Client: The target is a site-specific integrase from Dyadobacter.

Target sequence: MKLEEEPLTKANCYTVEQITSSWGHREFLFEDEVQKLVDTACRSEVIKRASLFSVLTGLRFSDISTLDWSELRGQKGNYYIQFLIDKTGRAEFMPISDQAFGLLGQKGEGRVFKRLKYTQVNYILPEWLKDAEIDKHISFHCFQHTFATLQLLLGTDIVR

Starting binder: MRRRLRRMYRITRRNIRRTKREIQRVKESKGDSEEKVKELIRLARRLVRLQMLLKALQIMLDQ

A model of the two together, with the target as the first chain:
């Protein structure tokens, strides 16, 4: 039997207006705004890489700041993370894109994002956003919301 | 809005289960090994896309 799944209907694909209203008071970034951050220097390279990793994976700061090289598995075209999910306590395998893997830097041992502290994010992130000409109040958690928004905007035609 | 998100979540979970079963079926089937590899790659890519969508839906539902 061919795996042909009934696609999600057009009603399951979200427009910009629907996504904006569903977040309420939360902020997120559109794809062009993410690109502005990519193109804008951040005085902390580790914070820039961690932020973009959150956008590409949907991981929370606590997941990213504790990520260890021993949890990264696979090879080009099939990278994934094996780690404990803080919210539920369950261990999961999570695929990541080649692009997300490329943000991790040179393979090593121990923590992937060395010396990543949330207190530094609080003052560096507003500076980076200002330099990128983004007039939004973005905290690190907003990158997770950005991931969710971008995934929904890219469509869901592969799901029934 | 939350009702629709929960429905999409359940559908996505169902499709993940179906895709995992199809992967197993292809692994156990008899046939040309090159054809099996092509189908497994297609199914693996589909599974990754479904898992990414499920994570996005979970994020939206957790607020």
């Amino acid at each position: 039997m061919k795996l042909e799944e009934e696609p999600l209907t057009k009603a399951n694909c979200y427009t910009v207006e629907q996504i904006t209203s569903s977040w309420g008071h939360r902020e997120f970034l559109f794809e062009d705004e993410v690109q502005k951050l990519v193109d804008t220097a951040c005085r902390s390279e580790v914070i820039k890489r961690a932020s973009l990793f959150s956008v590409l994976t949907g991981l929370r700061f606590s997941d990213i700041s504790t990520l260890d090289w021993s949890e990264l598995r696979g090879q080009k075209g099939n990278y994934y993370i094996q780690f404990l999910i803080d919210k539920t306590g369950r261990a999961e395998f999570m695929p990541i894109s080649d692009q997300a893997f490329g943000l991790l830097g040179q393979k090593g041992e121990g923590r992937v994002f060395k010396r990543l502290k949330y207190t530094q994010v609080n003052y560096i992130l507003p500076e980076w956003l200002k330099d990128a000409e983004i007039d939004k109040h973005i905290s690190f958690h907003c990158f997770q919301h950005t991931f969710a928004t971008l995934q929904l905007l890219l469509g869901t035609d592969i799901v029934r | 809005m939350r009702r629709r998100l929960r429905r999409m979540y359940r559908i996505t979970r169902r499709n993940i289960r179906r895709t995992k079963r199809e992967i197993q079926r292809v692994k156990e089937s008899k046939g040309d090994s090159e054809e099996k590899v092509k189908e497994l790659i297609r199914l693996a890519r589909r599974l990754v896309r479904l898992q990414m969508l499920l994570k996005a839906l979970q994020i939206m539902l957790d607020q």

Consultant: All structures and binding changes here come from a computational model assessing predicted interfaces, not from measurements.

Client: What does M8R/A56G do? Binder Met8 rests against target Asn12 and Tyr14, and binder Ala56 against target Ala148 and Gln151.

Consultant: It is predicted to destabilize the complex, so the starting design remains the template. No reliable binding arrangement emerges. Arginine brings charge, while glycine removes a methyl group and loosens helices; either could be responsible.

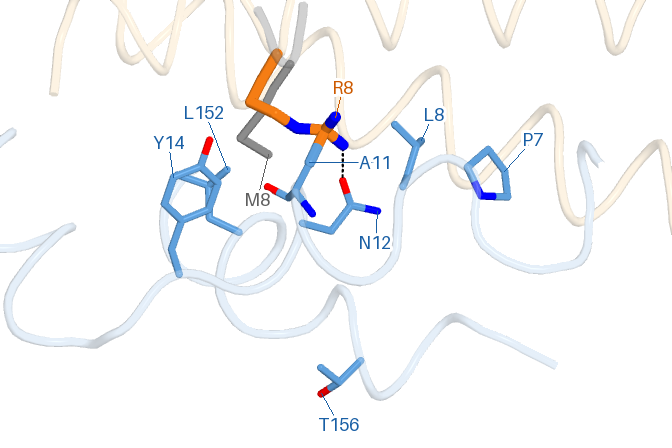
M8R near target Asn12 and Tyr14, with the old side chain gray, the new one orange and target residues blue. Each close-up shows one of several predicted models, with close polar atoms joined by dashes; only those that persist from model to model count as bonds in the text.

Client: And M52R, where the second helix's methionine lies against target Phe147?

Consultant: Predicted stability is about the same, and the template stays. The variant's placement is uncertain, so arginine's contacts are unknown.

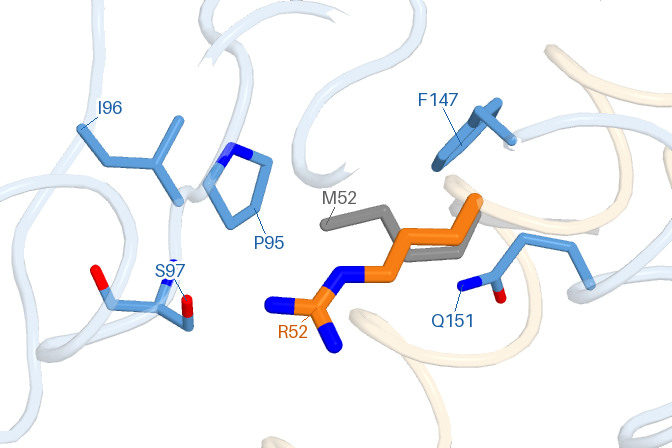
M52R near target Pro95 and Phe147.

Client: Binder Lys55 touches target Gly58, Met94 and Phe147. What about K55E?

Consultant: That swap is predicted to destabilize the complex and is dropped. There is no dependable structure, but shorter, negative glutamate may cover this largely nonpolar patch less well than lysine's long chain.

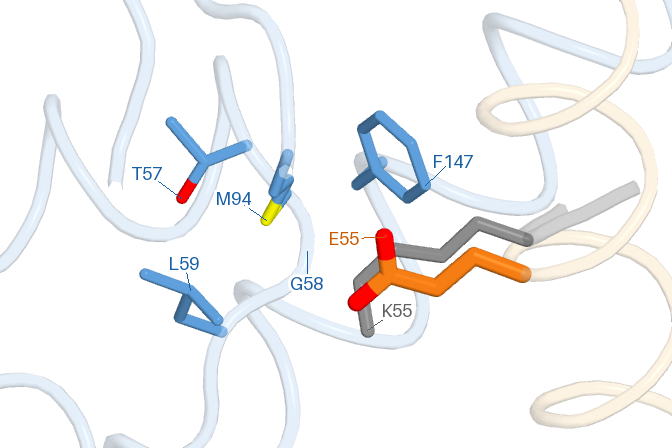
K55E near target Gly58, Met94 and Phe147.

Client: How about L53P? That leucine only grazes target Leu8, Leu152 and Thr156.

Consultant: The model predicts a destabilized complex, so Leu53 stays. The binder finds no clear position, plausibly because proline disrupts the helix carrying much of the interface.

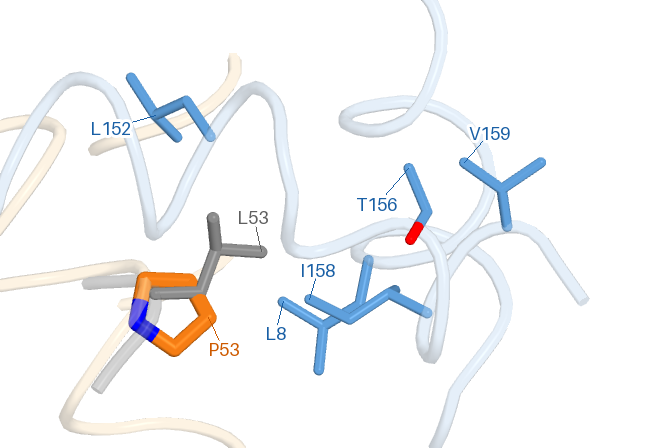
L53P near target Leu8, Leu152 and Thr156.

Client: What of R25W, in the first helix, where arginine just brushes target Met1?

Consultant: Little change is predicted, and it is not kept. Tryptophan is equally peripheral, so its ring probably gains little. Binder Ile11 also loses contact with target Leu8.

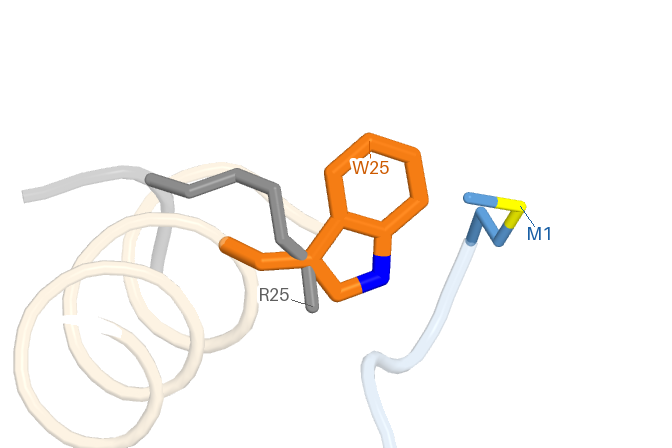
R25W near target Met1.

Client: Take N15H/A56L. Binder Asn15 skims target Glu5, and Ala56 meets target Ala148 and Gln151.

Consultant: Together they are predicted to destabilize the complex, with no trustworthy placement, and both are discarded. Leucine may crowd a spot suited to alanine, though histidine's effect cannot be separated out.

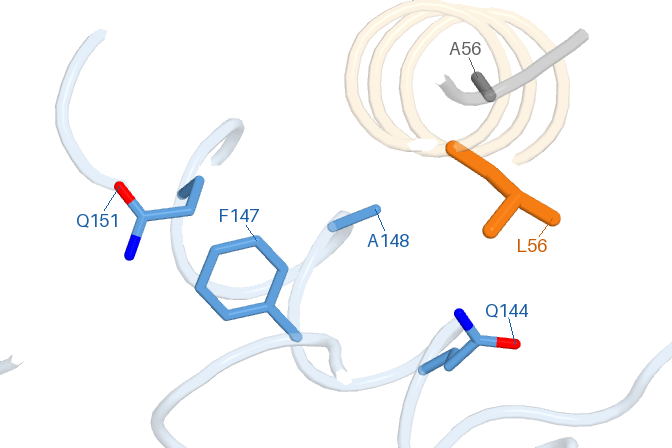
A56L near target Ala148 and Gln151.

Client: And R14W/M52E? Binder Arg14 has no lasting contact, while Met52 leans on target Phe147.

Consultant: Destabilization is predicted, so the template stands. The binding geometry is unresolved. Negative charge beside Phe147 could be costly, since arginine there was tolerated, but the tryptophan may contribute too.

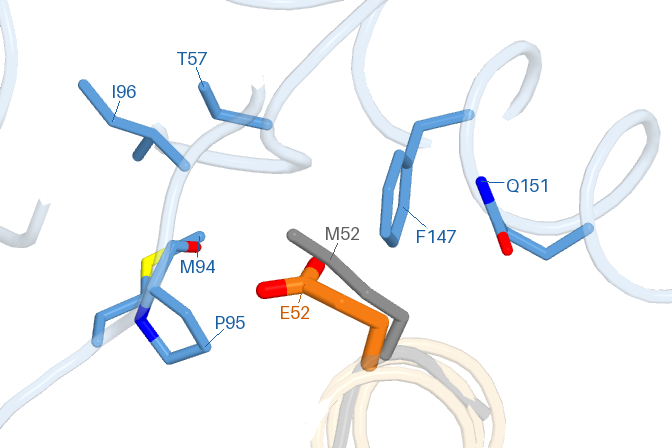
M52E, laid onto the earlier design's pose, near target Pro95 and Phe147.

Client: What happens with I11R, given that this isoleucine sits against target Leu8?

Consultant: Stability hardly moves in the prediction, and Ile11 is retained. The binder shifts, arginine only brushes target Pro7, and binder Met8 leaves target Asn12. The Leu8 contact therefore seems dispensable.

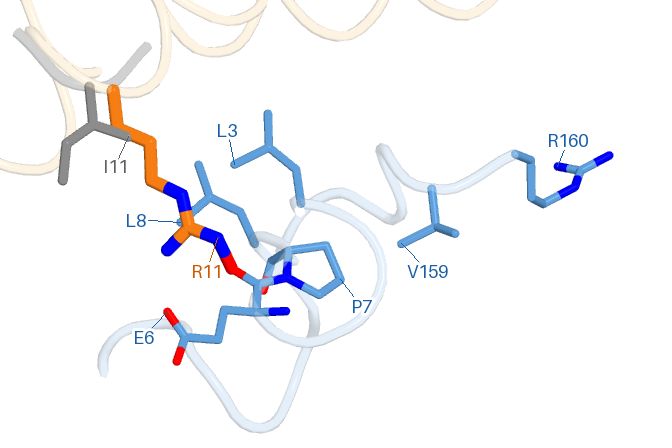
I11R near target Pro7 and Leu8.

Client: Consider L5R/Q58R. Binder Leu5 contacts target Tyr14; binder Gln58 has no consistent partner.

Consultant: This variant is predicted to destabilize the complex and is set aside. It yields no convincing arrangement. Charge may disturb the nonpolar contact with Tyr14, although neither swap is isolated.

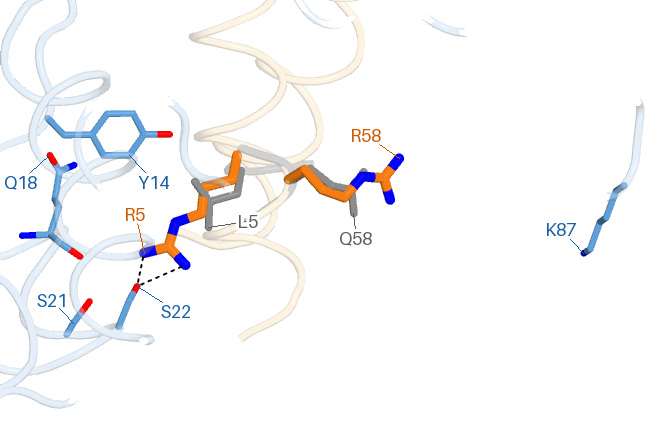
L5R/Q58R with nearby target residues, including Tyr14, Ser22 and Lys87.

Client: What about L5F, replacing the same leucine beside target Tyr14?

Consultant: It is predicted to stabilize the complex and becomes the template. Phenylalanine keeps Tyr14 and also reaches target Ser22 and Leu152, although binder Lys55 loses target Met94. The broader ring probably fills space that leucine left open.

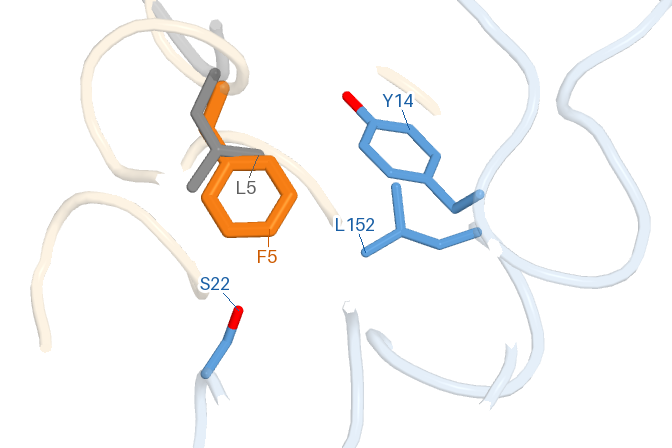
L5F near target Tyr14, Ser22 and Leu152.

Client: And Q63N? The binder's terminal glutamine touches target Trp23 and hydrogen-bonds to target Arg26.

Consultant: Predicted stability is essentially unchanged, so glutamine stays. Asparagine preserves both interactions and adds a hydrogen bond to target Ser22's backbone. Either amide appears to serve.

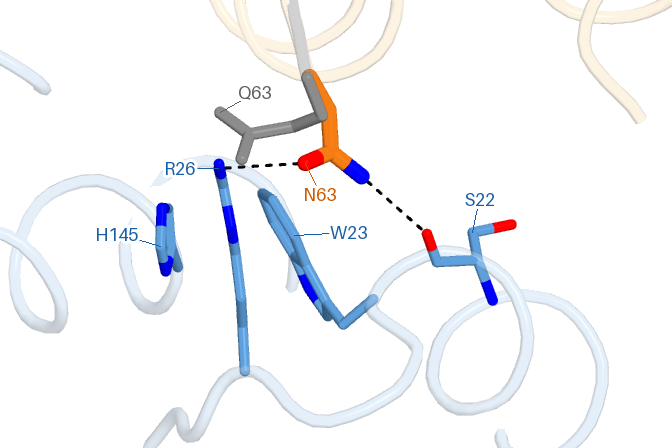
Q63N near target Ser22, Trp23 and Arg26.

Client: How does M52W fare, replacing the methionine against target Phe147?

Consultant: It is predicted to stabilize the complex greatly, and joins Phe5 in the template. Tryptophan lies along target Pro95, Ile96 and Ser97 and hydrogen-bonds to Pro95's backbone. A broad ring carrying its own hydrogen-bond donor likely suits this stretch better than a flexible chain.

Elsewhere, binder Asn15 and Gln63 gain hydrogen bonds to the backbones of target Ile158 and Ser22, respectively. Gln63 loses its bond to target Arg26, and binder Arg49 leaves Ile158.

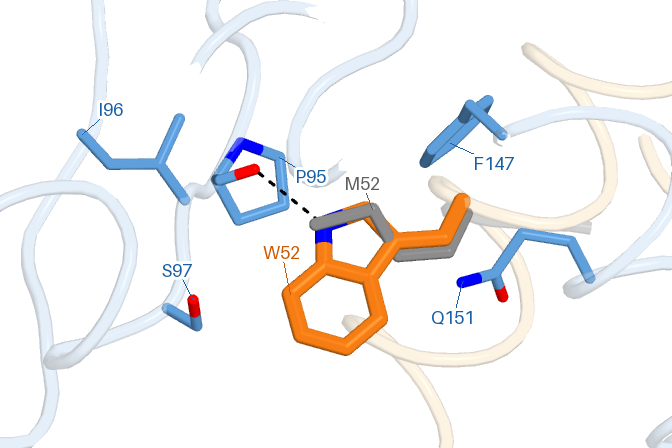
M52W near target Pro95, Ile96 and Ser97.

Client: What about F5L/L53N? Binder Phe5 now rests on target Tyr14 and Ser22, and Leu53 lightly touches target Leu152, Thr156 and Ile158.

Consultant: The pair is predicted to destabilize the complex, and neither is adopted. Leu5 scarcely reaches Tyr14 and Ser22, while Asn53 hydrogen-bonds to target Gln151. Binder Asn15 and Leu50 lose target Ile158. Losing the ring probably hurts, given the earlier L5F result, but Asn53 may share responsibility.

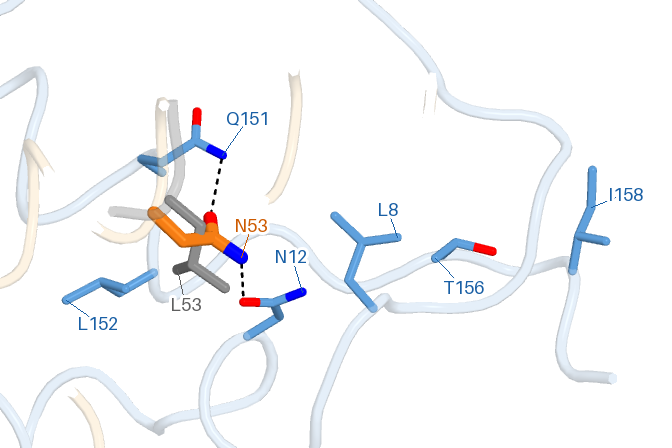
L53N near target Gln151, Leu152 and Thr156.

Client: And R45K, at a second-helix arginine with no persistent target contact?

Consultant: No appreciable change is predicted, and the template holds. Lysine likewise has no steady partner and keeps the charge, which may explain this despite some contacts shifting elsewhere.

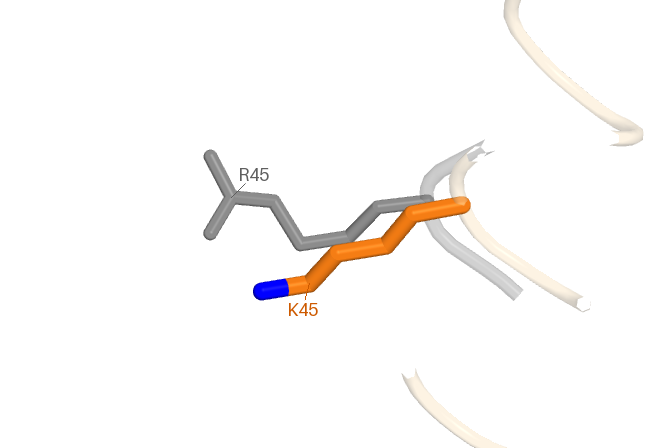
R45K, with no target residue close enough to draw.

Client: What does M8D/R46N do? Binder Met8 now touches target Tyr14 and Ile158, and binder Arg46 hydrogen-bonds to target Asp157's backbone.

Consultant: This variant is predicted to stabilize the complex, so both swaps enter the template. Asp8 sits against target Ala11 and hydrogen-bonds to Tyr14, while Asn46 has no stable contact. Binder Arg4 gains a hydrogen bond to target Gln18, Phe5 reaches target Ile19, and Gln63 settles against target Arg26. Aspartate can accept a bond from tyrosine's hydroxyl and may seat the first helix better, but the credit belongs to the pair.

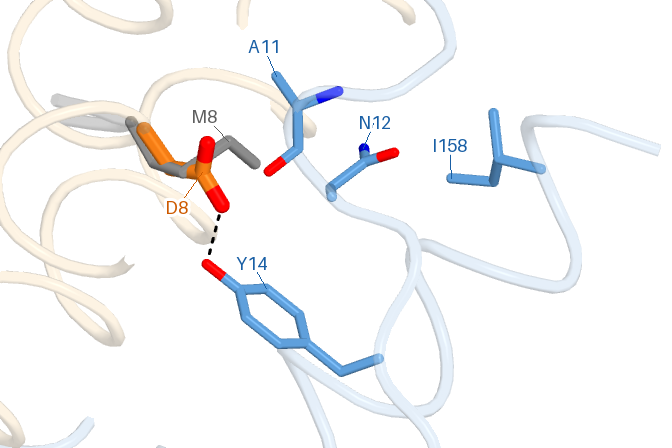
M8D near target Ala11, Asn12 and Tyr14.

Client: And R45K on this template, where Arg45 still lacks a regular partner?

Consultant: The predicted effect is negligible, so arginine stays. Lysine again forms no lasting contact, and binder Arg4's bond to target Gln18 disappears, suggesting that bond matters little by itself.

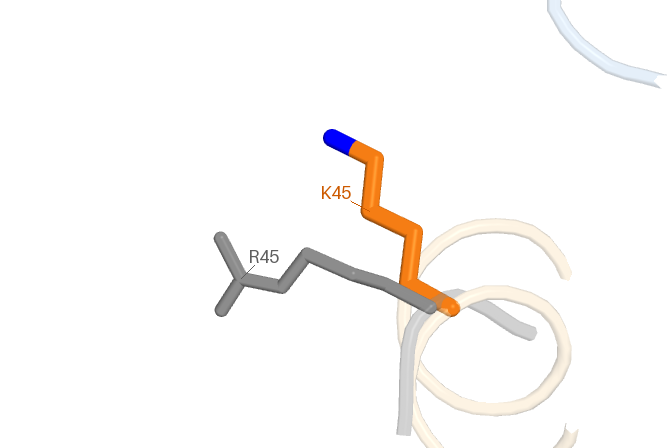
R45K on this template, with no target residue near enough to show.

Client: Which design is best overall?

Consultant: The one carrying L5F/M8D/R46N/M52W. It is predicted to form a far more stable complex than the starting design, and its interface is modelled with confidence.

Final binder: MRRRFRRDYRITRRNIRRTKREIQRVKESKGDSEEKVKELIRLARNLVRLQWLLKALQIMLDQ

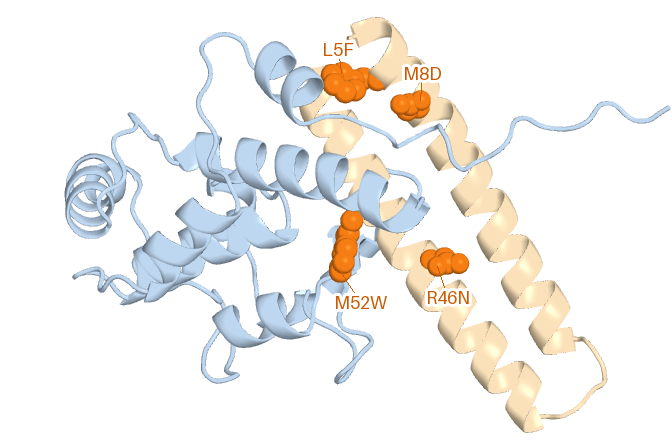
The whole final complex, with the target pale blue, the binder pale orange and side chains that differ from the start as orange spheres.

Client: So what does this target want from a binder?

Consultant: The predictions favor two aromatic anchors: tryptophan at binder position 52, along target Pro95 to Ser97, and phenylalanine at 5, among target Tyr14, Ile19, Ser22 and Leu152. Aspartate at 8, hydrogen-bonded to Tyr14, is favored together with asparagine at 46.

The second helix supplies a mostly nonpolar face. Binder Lys55 and Ile59 cover target Gly58 and Phe147, while small Ala56 and longer Met60 meet target Ala148 and Leu152, though position 59 and 60 alternatives were never tried. An amide at 63 suits target Trp23 and Arg26. Swaps at 11, 25 and 45 made little predicted difference.

The predictions argue against proline at 53 and glutamate at 55. They also caution against glycine or leucine at 56, glutamate at 52, asparagine at 53 and arginine at 5 or 8, though each of those appeared only alongside another swap.